Mutating a minibinder against a Bacillus DUF4926 domain-containing protein

The binder covers a patch of strands and loops on the DUF4926 domain-containing protein from Bacillus, where valines, threonines and tyrosines lie beside an acidic loop. All structures and outcomes here are computed, and none rests on a binding measurement.

Target sequence: MKFEQYETVVLIEDDPTEDLKKGEVGTVVMIFTEPEEAYEVEFVDEEGKTKVQKAFLPEKLKKYL

Starting binder, a helical protein of 86 residues: SSAEADALSSEAKELIERIRREIKSDDPDVLRELISDVEELLDRLQDYLEKNPGESEELEIFFKVLNHFKNKLKERLEEVKRRQAQ

Backbone model:
């Protein structure tokens, strides 16, 4: 499954390294193709301030909208 | 009311989609219009959520997403302004 830049996505499993829970919603801010397809996702608080920004493999994510 | 929540949800989805199409614009007026529309919808969402706490997880998520896009749009606008000043 492929995502576009600025797509709204949801985490489908916990990421305990960053204290992110399954169901957390974020926004794709960059797309990587090398060495493998990955998506940089930004997760924010209620005010839109960054909590976590890191790359995820496409299988960790689903489209939210 | 449920009708108000449905209207806000529809408006949020449409605005998010529009932002995805237009945030890469190099026209500062396009970016300014998006920011204005986001701020207006955020005000309406905030008012609804304060009056109806806990009633819509979807609208709470849209509030976060739109605040994020507001910040991204403002950053993008400043970037475009800097490039055009050079």
């Amino acid at each position: 499954m492929k995502f576009e830049q600025y797509e709204t996505v949801v985490l489908i499993e916990d990421d305990p390294t960053e204290d992110l829970k399954k169901g957390e919603v974020g926004t794709v801010v960059m797309i990587f193709t090398e060495p493998e397809e990955a998506y940089e996702v930004e997760f924010v608080d209620e005010e839109g301030k960054t909590k976590v920004q890191k790359a995820f493999l496409p299988e960790k994510l689903k489209k939210y909208l | 009311s449920s009708a108000e929540a449905d209207a806000l949800s529809s408006e949020a989805k449409e605005l998010i989609e529009r932002i995805r199409r237009e945030i890469k614009s190099d026209d500062p007026d396009v970016l300014r219009e998006l920011i204005s529309d986001v701020e207006e919808l955020l005000d309406r969402l905030q008012d609804y959520l304060e009056k109806n706490p806990g009633e819509s997880e979807e609208l709470e998520i849209f509030f976060k997403v739109l605040n994020h896009f507001k910040n991204k749009l403002k950053e993008r606008l400043e970037e475009v302004k800097r490039r055009q000043a050079q």

Each mutant is made from, and compared with, the template, meaning the best design so far. Mutations are always in the binder, and the residues they contact belong to the target.

1. What comes of K to L at position 24, where the loop lysine hydrogen-bonds to target Q5 and rests against Q5 and Y6? The mutation is predicted to be harmless, and the template stays. Leucine keeps only the Y6 contact, suggesting that the hydrogen bond is dispensable.

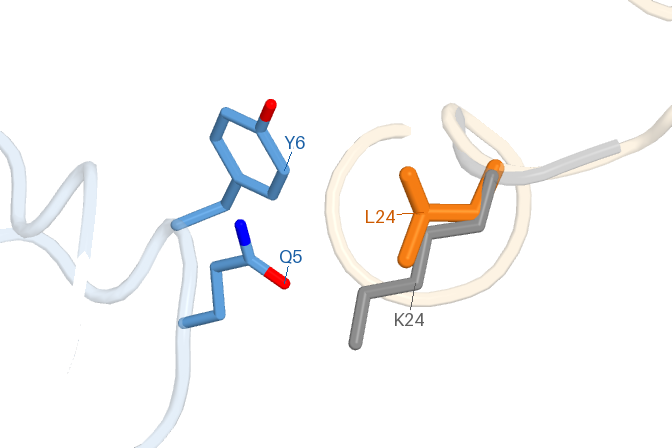
K to L at position 24, with the old side chain gray, the new one orange, and target Q5 and Y6 blue. These views use one predicted model apiece and draw its polar contacts as dashes; only those that persist from model to model count as bonds in the text.

2. How do R to H at position 20, E to Y at 58 and F to W at 69 fare together? Binder R20 touches target Y6 and E7, E58 grazes Y64, and F69 meets Y6 and T27. Predicted affinity is far lower. No reliable pose emerges, and the blame cannot be apportioned.

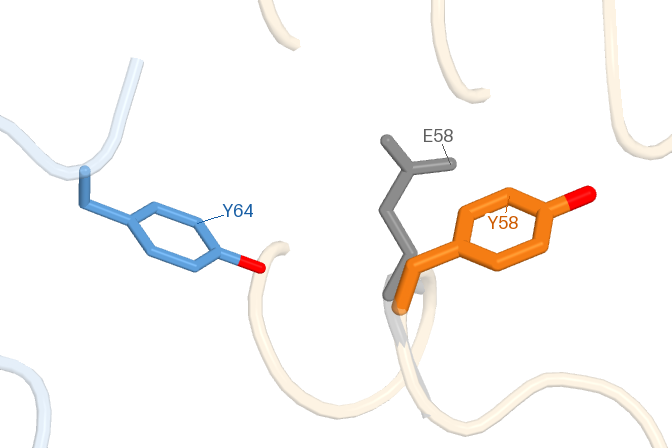
E to Y at position 58 near target Y64, with the mutant laid onto the template's pose.

3. What about N to E at position 67, where asparagine hydrogen-bonds to the backbone of target E46 and touches E47? This mutant is expected to be a much weaker binder. The glutamate finds no lasting partner and the pose shifts, probably because the acidic loop repels it.

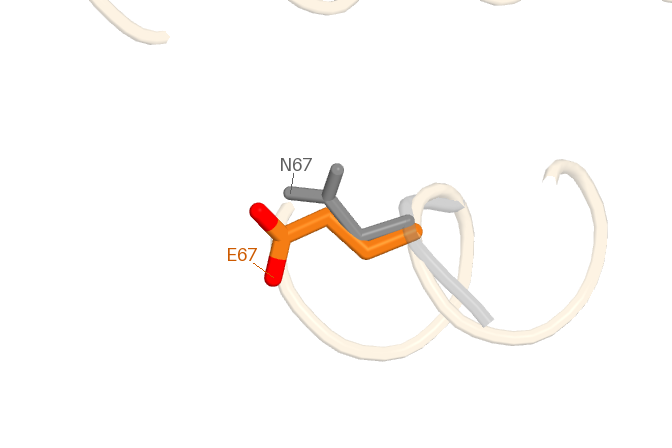
N to E at position 67, with the template laid onto the mutant's pose.

4. What does R to V at position 20 do, given that arginine lies against target Y6 and E7? It is predicted to diminish binding sharply. The binder cannot be placed with confidence; perhaps valine is too short and nonpolar for this polar edge.

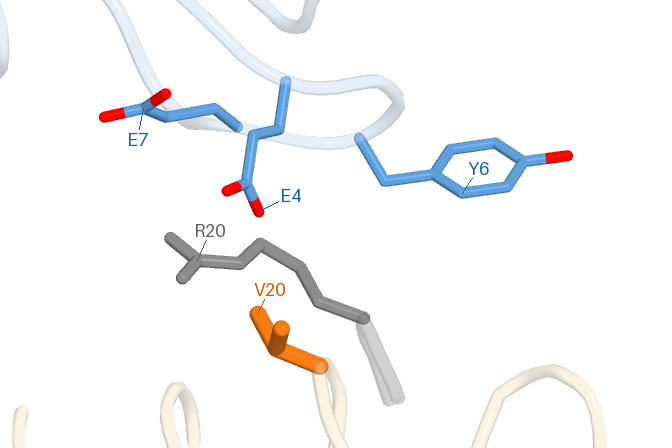
R to V at position 20, beside target E4, Y6 and E7.

5. What follows from V to L at position 65 with H to F at 68, both in helix 3? The valine grazes target T8 and V25, while the histidine hydrogen-bonds to T27 and E42 and touches V44. Predicted affinity is higher, and this becomes the template. Leucine settles against T8 and V25, and phenylalanine covers T27, V29, E42 and V44. Fuller nonpolar packing plausibly outweighs the lost hydrogen bonds, though neither mutation is tested alone.

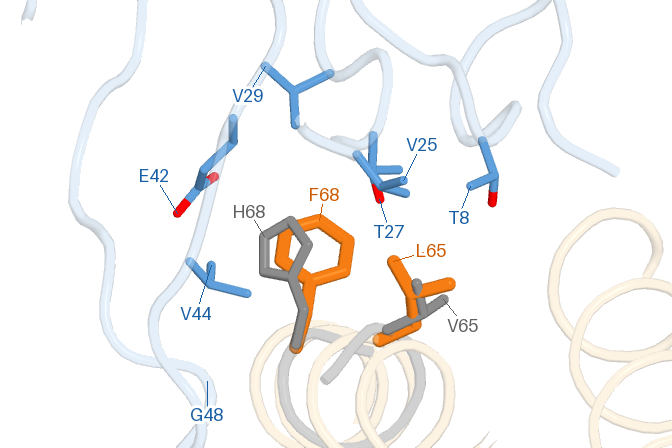
V to L at position 65 and H to F at 68, with target residues including T8, V25, T27, V29, E42 and V44.

6. How does K to Y at position 72 play out, where lysine forms a salt bridge with target E42? The mutant is far less likely to bind, by the model. Tyrosine instead leans on target Y6 and hydrogen-bonds to it, apparently a poor exchange for positive charge near an acidic surface.

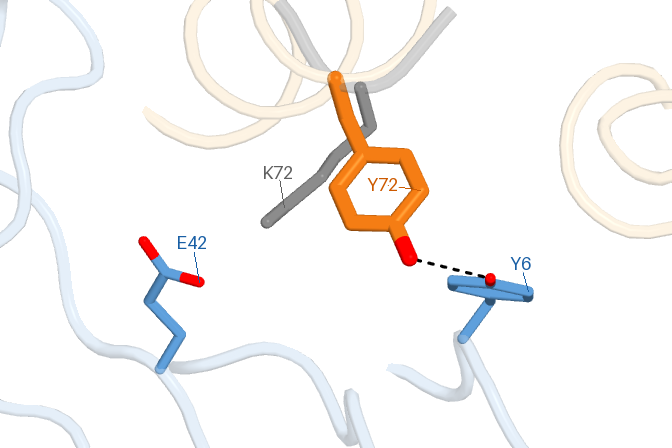
K to Y at position 72, with target Y6 and E42.

7. Does E to L at position 17 matter, when this helix 1 glutamate has no steady partner on the target? It is predicted to boost binding and is kept. Leucine has no steady partner either. Binder K64 gains a salt bridge to target E24, but the contacts offer no direct explanation.

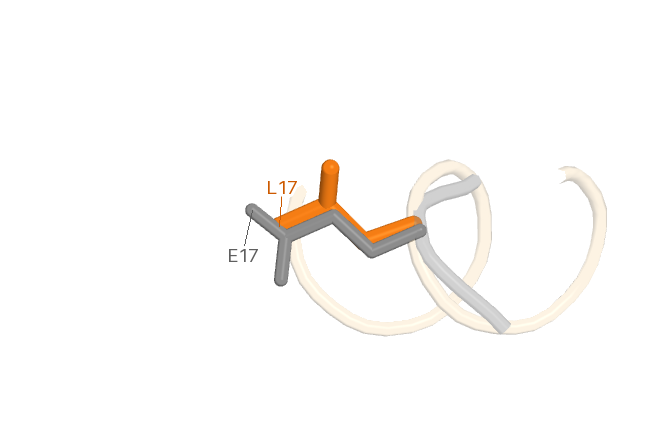
E to L at position 17, with no target residue near enough to draw.

8. What happens with R to Q at position 20, Q to R at 46 and N to L at 67? In this template, R20 forms a salt bridge with target E4 and touches Y6 and E7; Q46 makes no stable contact; and N67 engages the target's E46 backbone and E47. The mutant is expected to be a stronger binder, so all three carry forward. Glutamine hydrogen-bonds to the Y6 backbone, leucine lies against E47 and G48, and the new arginine stays unengaged. Either new fit could account for the gain.

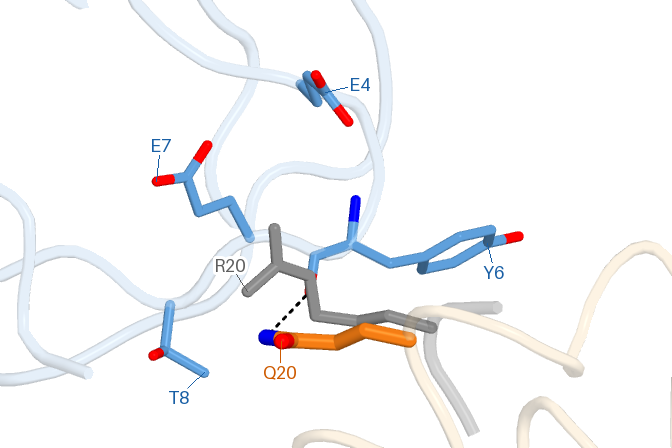
R to Q at position 20, beside target E4, Y6, E7 and T8.

9. What is the effect of I to V at position 23, a loop residue resting on target Y6? Predicted affinity is about the same, and isoleucine stays. Valine still reaches Y6, so the extra carbon seems unimportant.

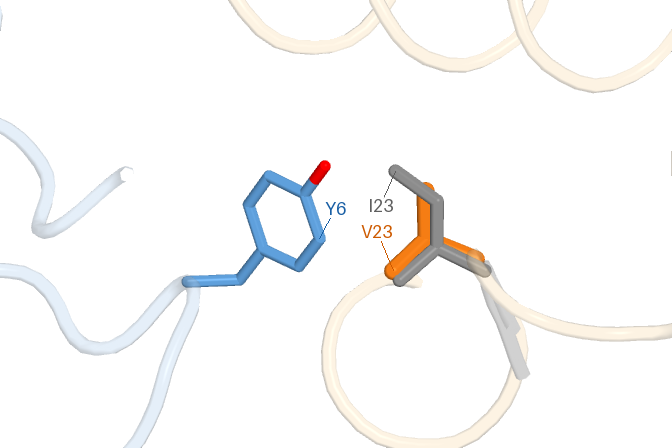
I to V at position 23, next to target Y6.

10. And L to F at position 67, where leucine lies along target E47 and G48? This mutation is predicted to be harmful. Phenylalanine touches the same residues, so the contacts leave the loss unexplained; a rigid ring may fit the loop less comfortably.

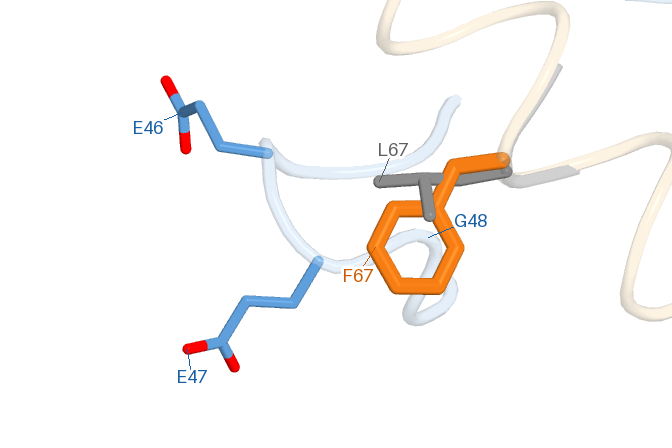
L to F at position 67, by target E46, E47 and G48.

11. How about I to F at position 61 with L to R at 67? The isoleucine sits on target V25 and Y64, the leucine on E47 and G48. The pair is predicted to diminish binding greatly. Arginine hydrogen-bonds to the E47 backbone, but phenylalanine only brushes Y64, and both it and binder L65 are off V25. Disrupted strand packing is a plausible cause, although either mutation may contribute.

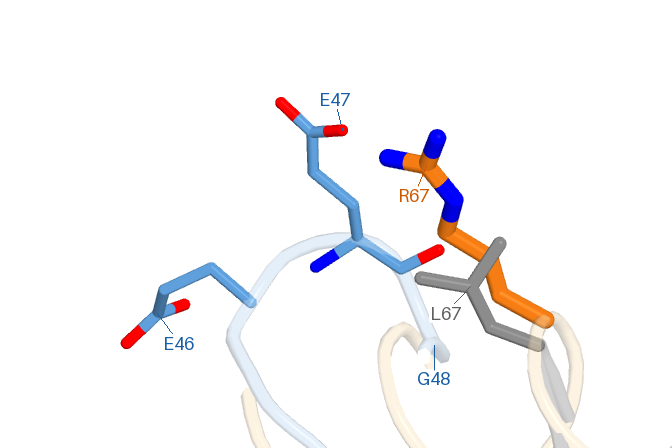
L to R at position 67, by target E46, E47 and G48.

12. What results from F to S at position 62, K to F at 64 and L to Y at 65? The phenylalanine meets target Y64 and L65; the lysine V44, D45 and E46; and the leucine T8, V25 and Y64. By the model, this mutant is much less likely to bind. It has no dependable pose; serine may leave a gap, or the new rings may crowd the interface.

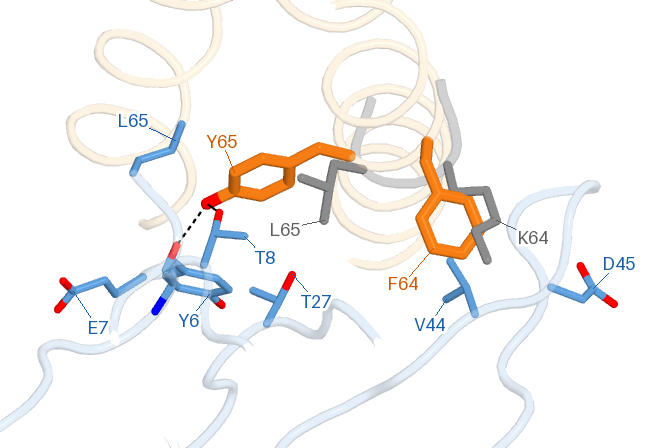
L to Y at position 65 and K to F at 64, with target residues including T8, T27, V44 and D45.

13. What do K to A at position 13 and Q to E at 20 bring? The lysine skims target L65, and the glutamine touches Y6 and hydrogen-bonds to its backbone. Predicted affinity is lower. Alanine still skims that leucine, while glutamate touches Y6 and E7 and hydrogen-bonds to T8 instead. An acid beside E7 may be unfavorable, but its effect is not isolated.

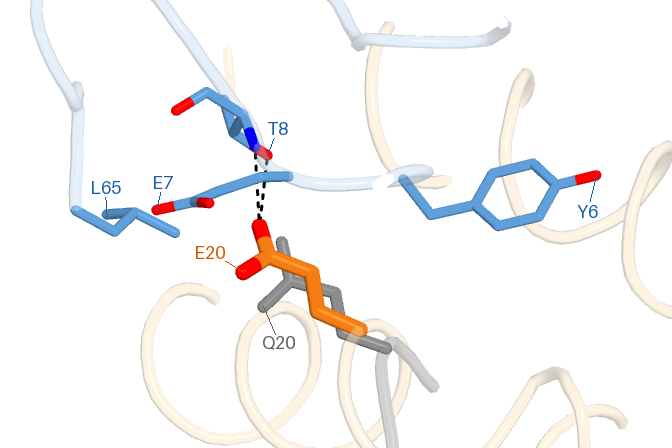
Q to E at position 20, with target Y6, E7, T8 and L65.

14. Where does K to R at position 72 lead, given lysine's salt bridge to target E42? Predicted affinity hardly moves, and the template keeps lysine. Like tyrosine earlier, arginine trades the bridge for packing and a hydrogen bond with target Y6. Their different outcomes suggest that positive charge matters more than that particular bridge.

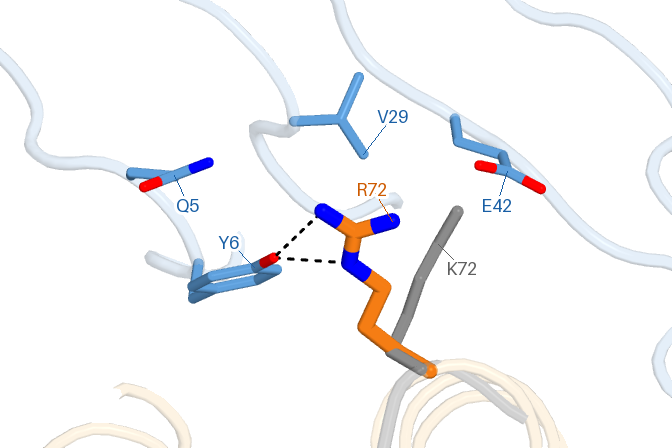
K to R at position 72, with target Q5, Y6, V29 and E42.

15. What of I to Y at position 23, K to I at 24 and F to N at 62? Both loop residues touch target Y6, the lysine hydrogen-bonds to Q5, and the phenylalanine covers target Y64 and L65. A weaker binder is expected. Tyrosine stays on Y6, isoleucine makes no lasting contact, and asparagine hydrogen-bonds to Y64. Lost aromatic packing is a likely culprit, though the other mutations may share the blame.

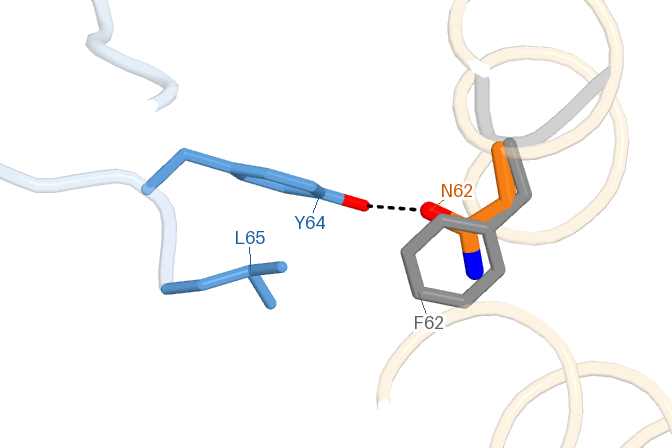
F to N at position 62, beside target Y64 and L65.

16. How does I to K at position 16 turn out, where isoleucine presses against target L65? It is predicted to be very harmful. Lysine merely brushes E7 and T8, and binder Q20 loses its hydrogen bond to the Y6 backbone. The hydrophobic contact probably helps hold helix 1 in place.

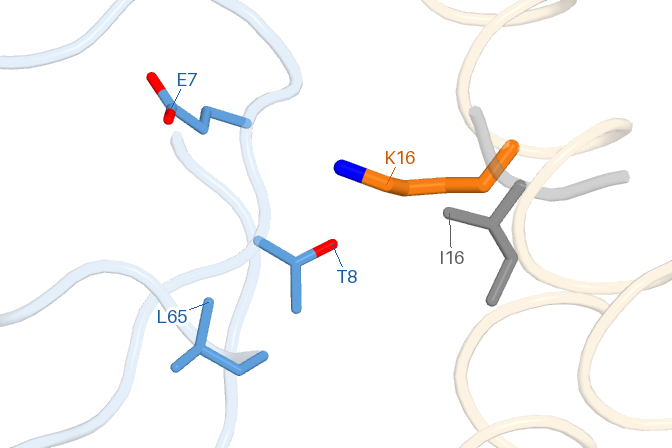
I to K at position 16, with target E7, T8 and L65.

17. What does K to T at position 24 change, where lysine hydrogen-bonds to target Q5 and touches Y6? Predicted affinity is essentially unchanged, and the template stands. Threonine holds neither contact, again suggesting that this position contributes little.

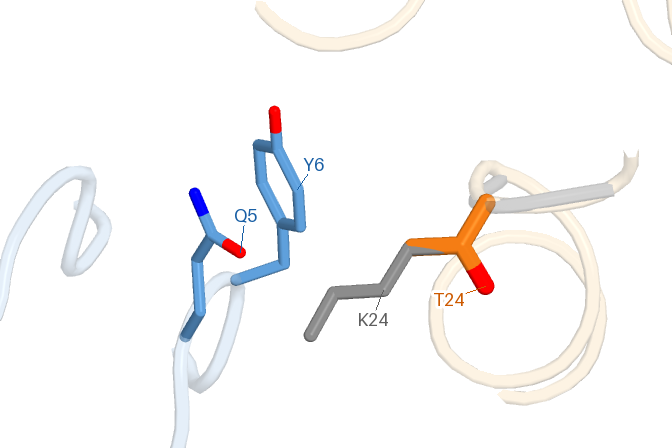
K to T at position 24, near target Q5 and Y6.

The best design overall is mutant 8: SSAEADALSSEAKELILRIQREIKSDDPDVLRELISDVEELLDRLRDYLEKNPGESEELEIFFKLLLFFKNKLKERLEEVKRRQAQ

It carries E to L at position 17, R to Q at 20, Q to R at 46, V to L at 65, N to L at 67 and H to F at 68. Its predicted affinity is far higher than the starting binder's, and its interface is modelled with confidence.

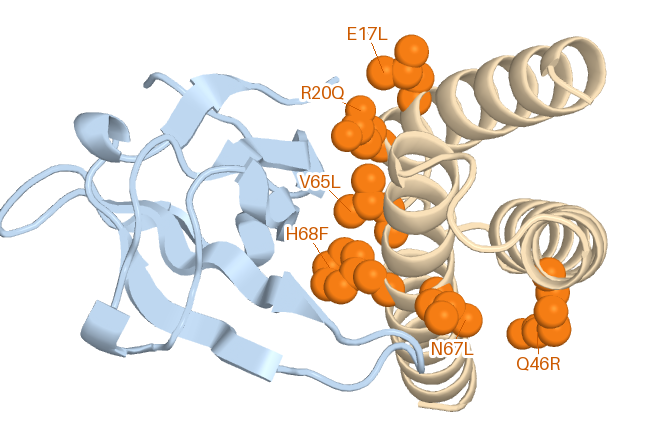
The final complex, with the target pale blue, the binder pale orange, and side chains that differ from the start as orange spheres.

What, then, does this target want from a binder? The predictions favor a nonpolar face on helix 3, with binder I61, F62, L65, F68 and F69 covering the target's strands and C-terminal end. On helix 1, they favor hydrophobic I16, leucine at 17, and a neutral hydrogen-bonding residue such as glutamine at 20. Leucine suits position 67 beside the acidic loop, and position 72 does best with a positive charge, while 23 and 24 tolerate some change. The predictions disfavor lysine at 16, valine at 20, an acid or aromatic ring at 67, and tyrosine at 72. Combined mutants also warn, less directly, against an acid at 20, polar residues at 62, and larger rings at 61, 64, 65 or 69.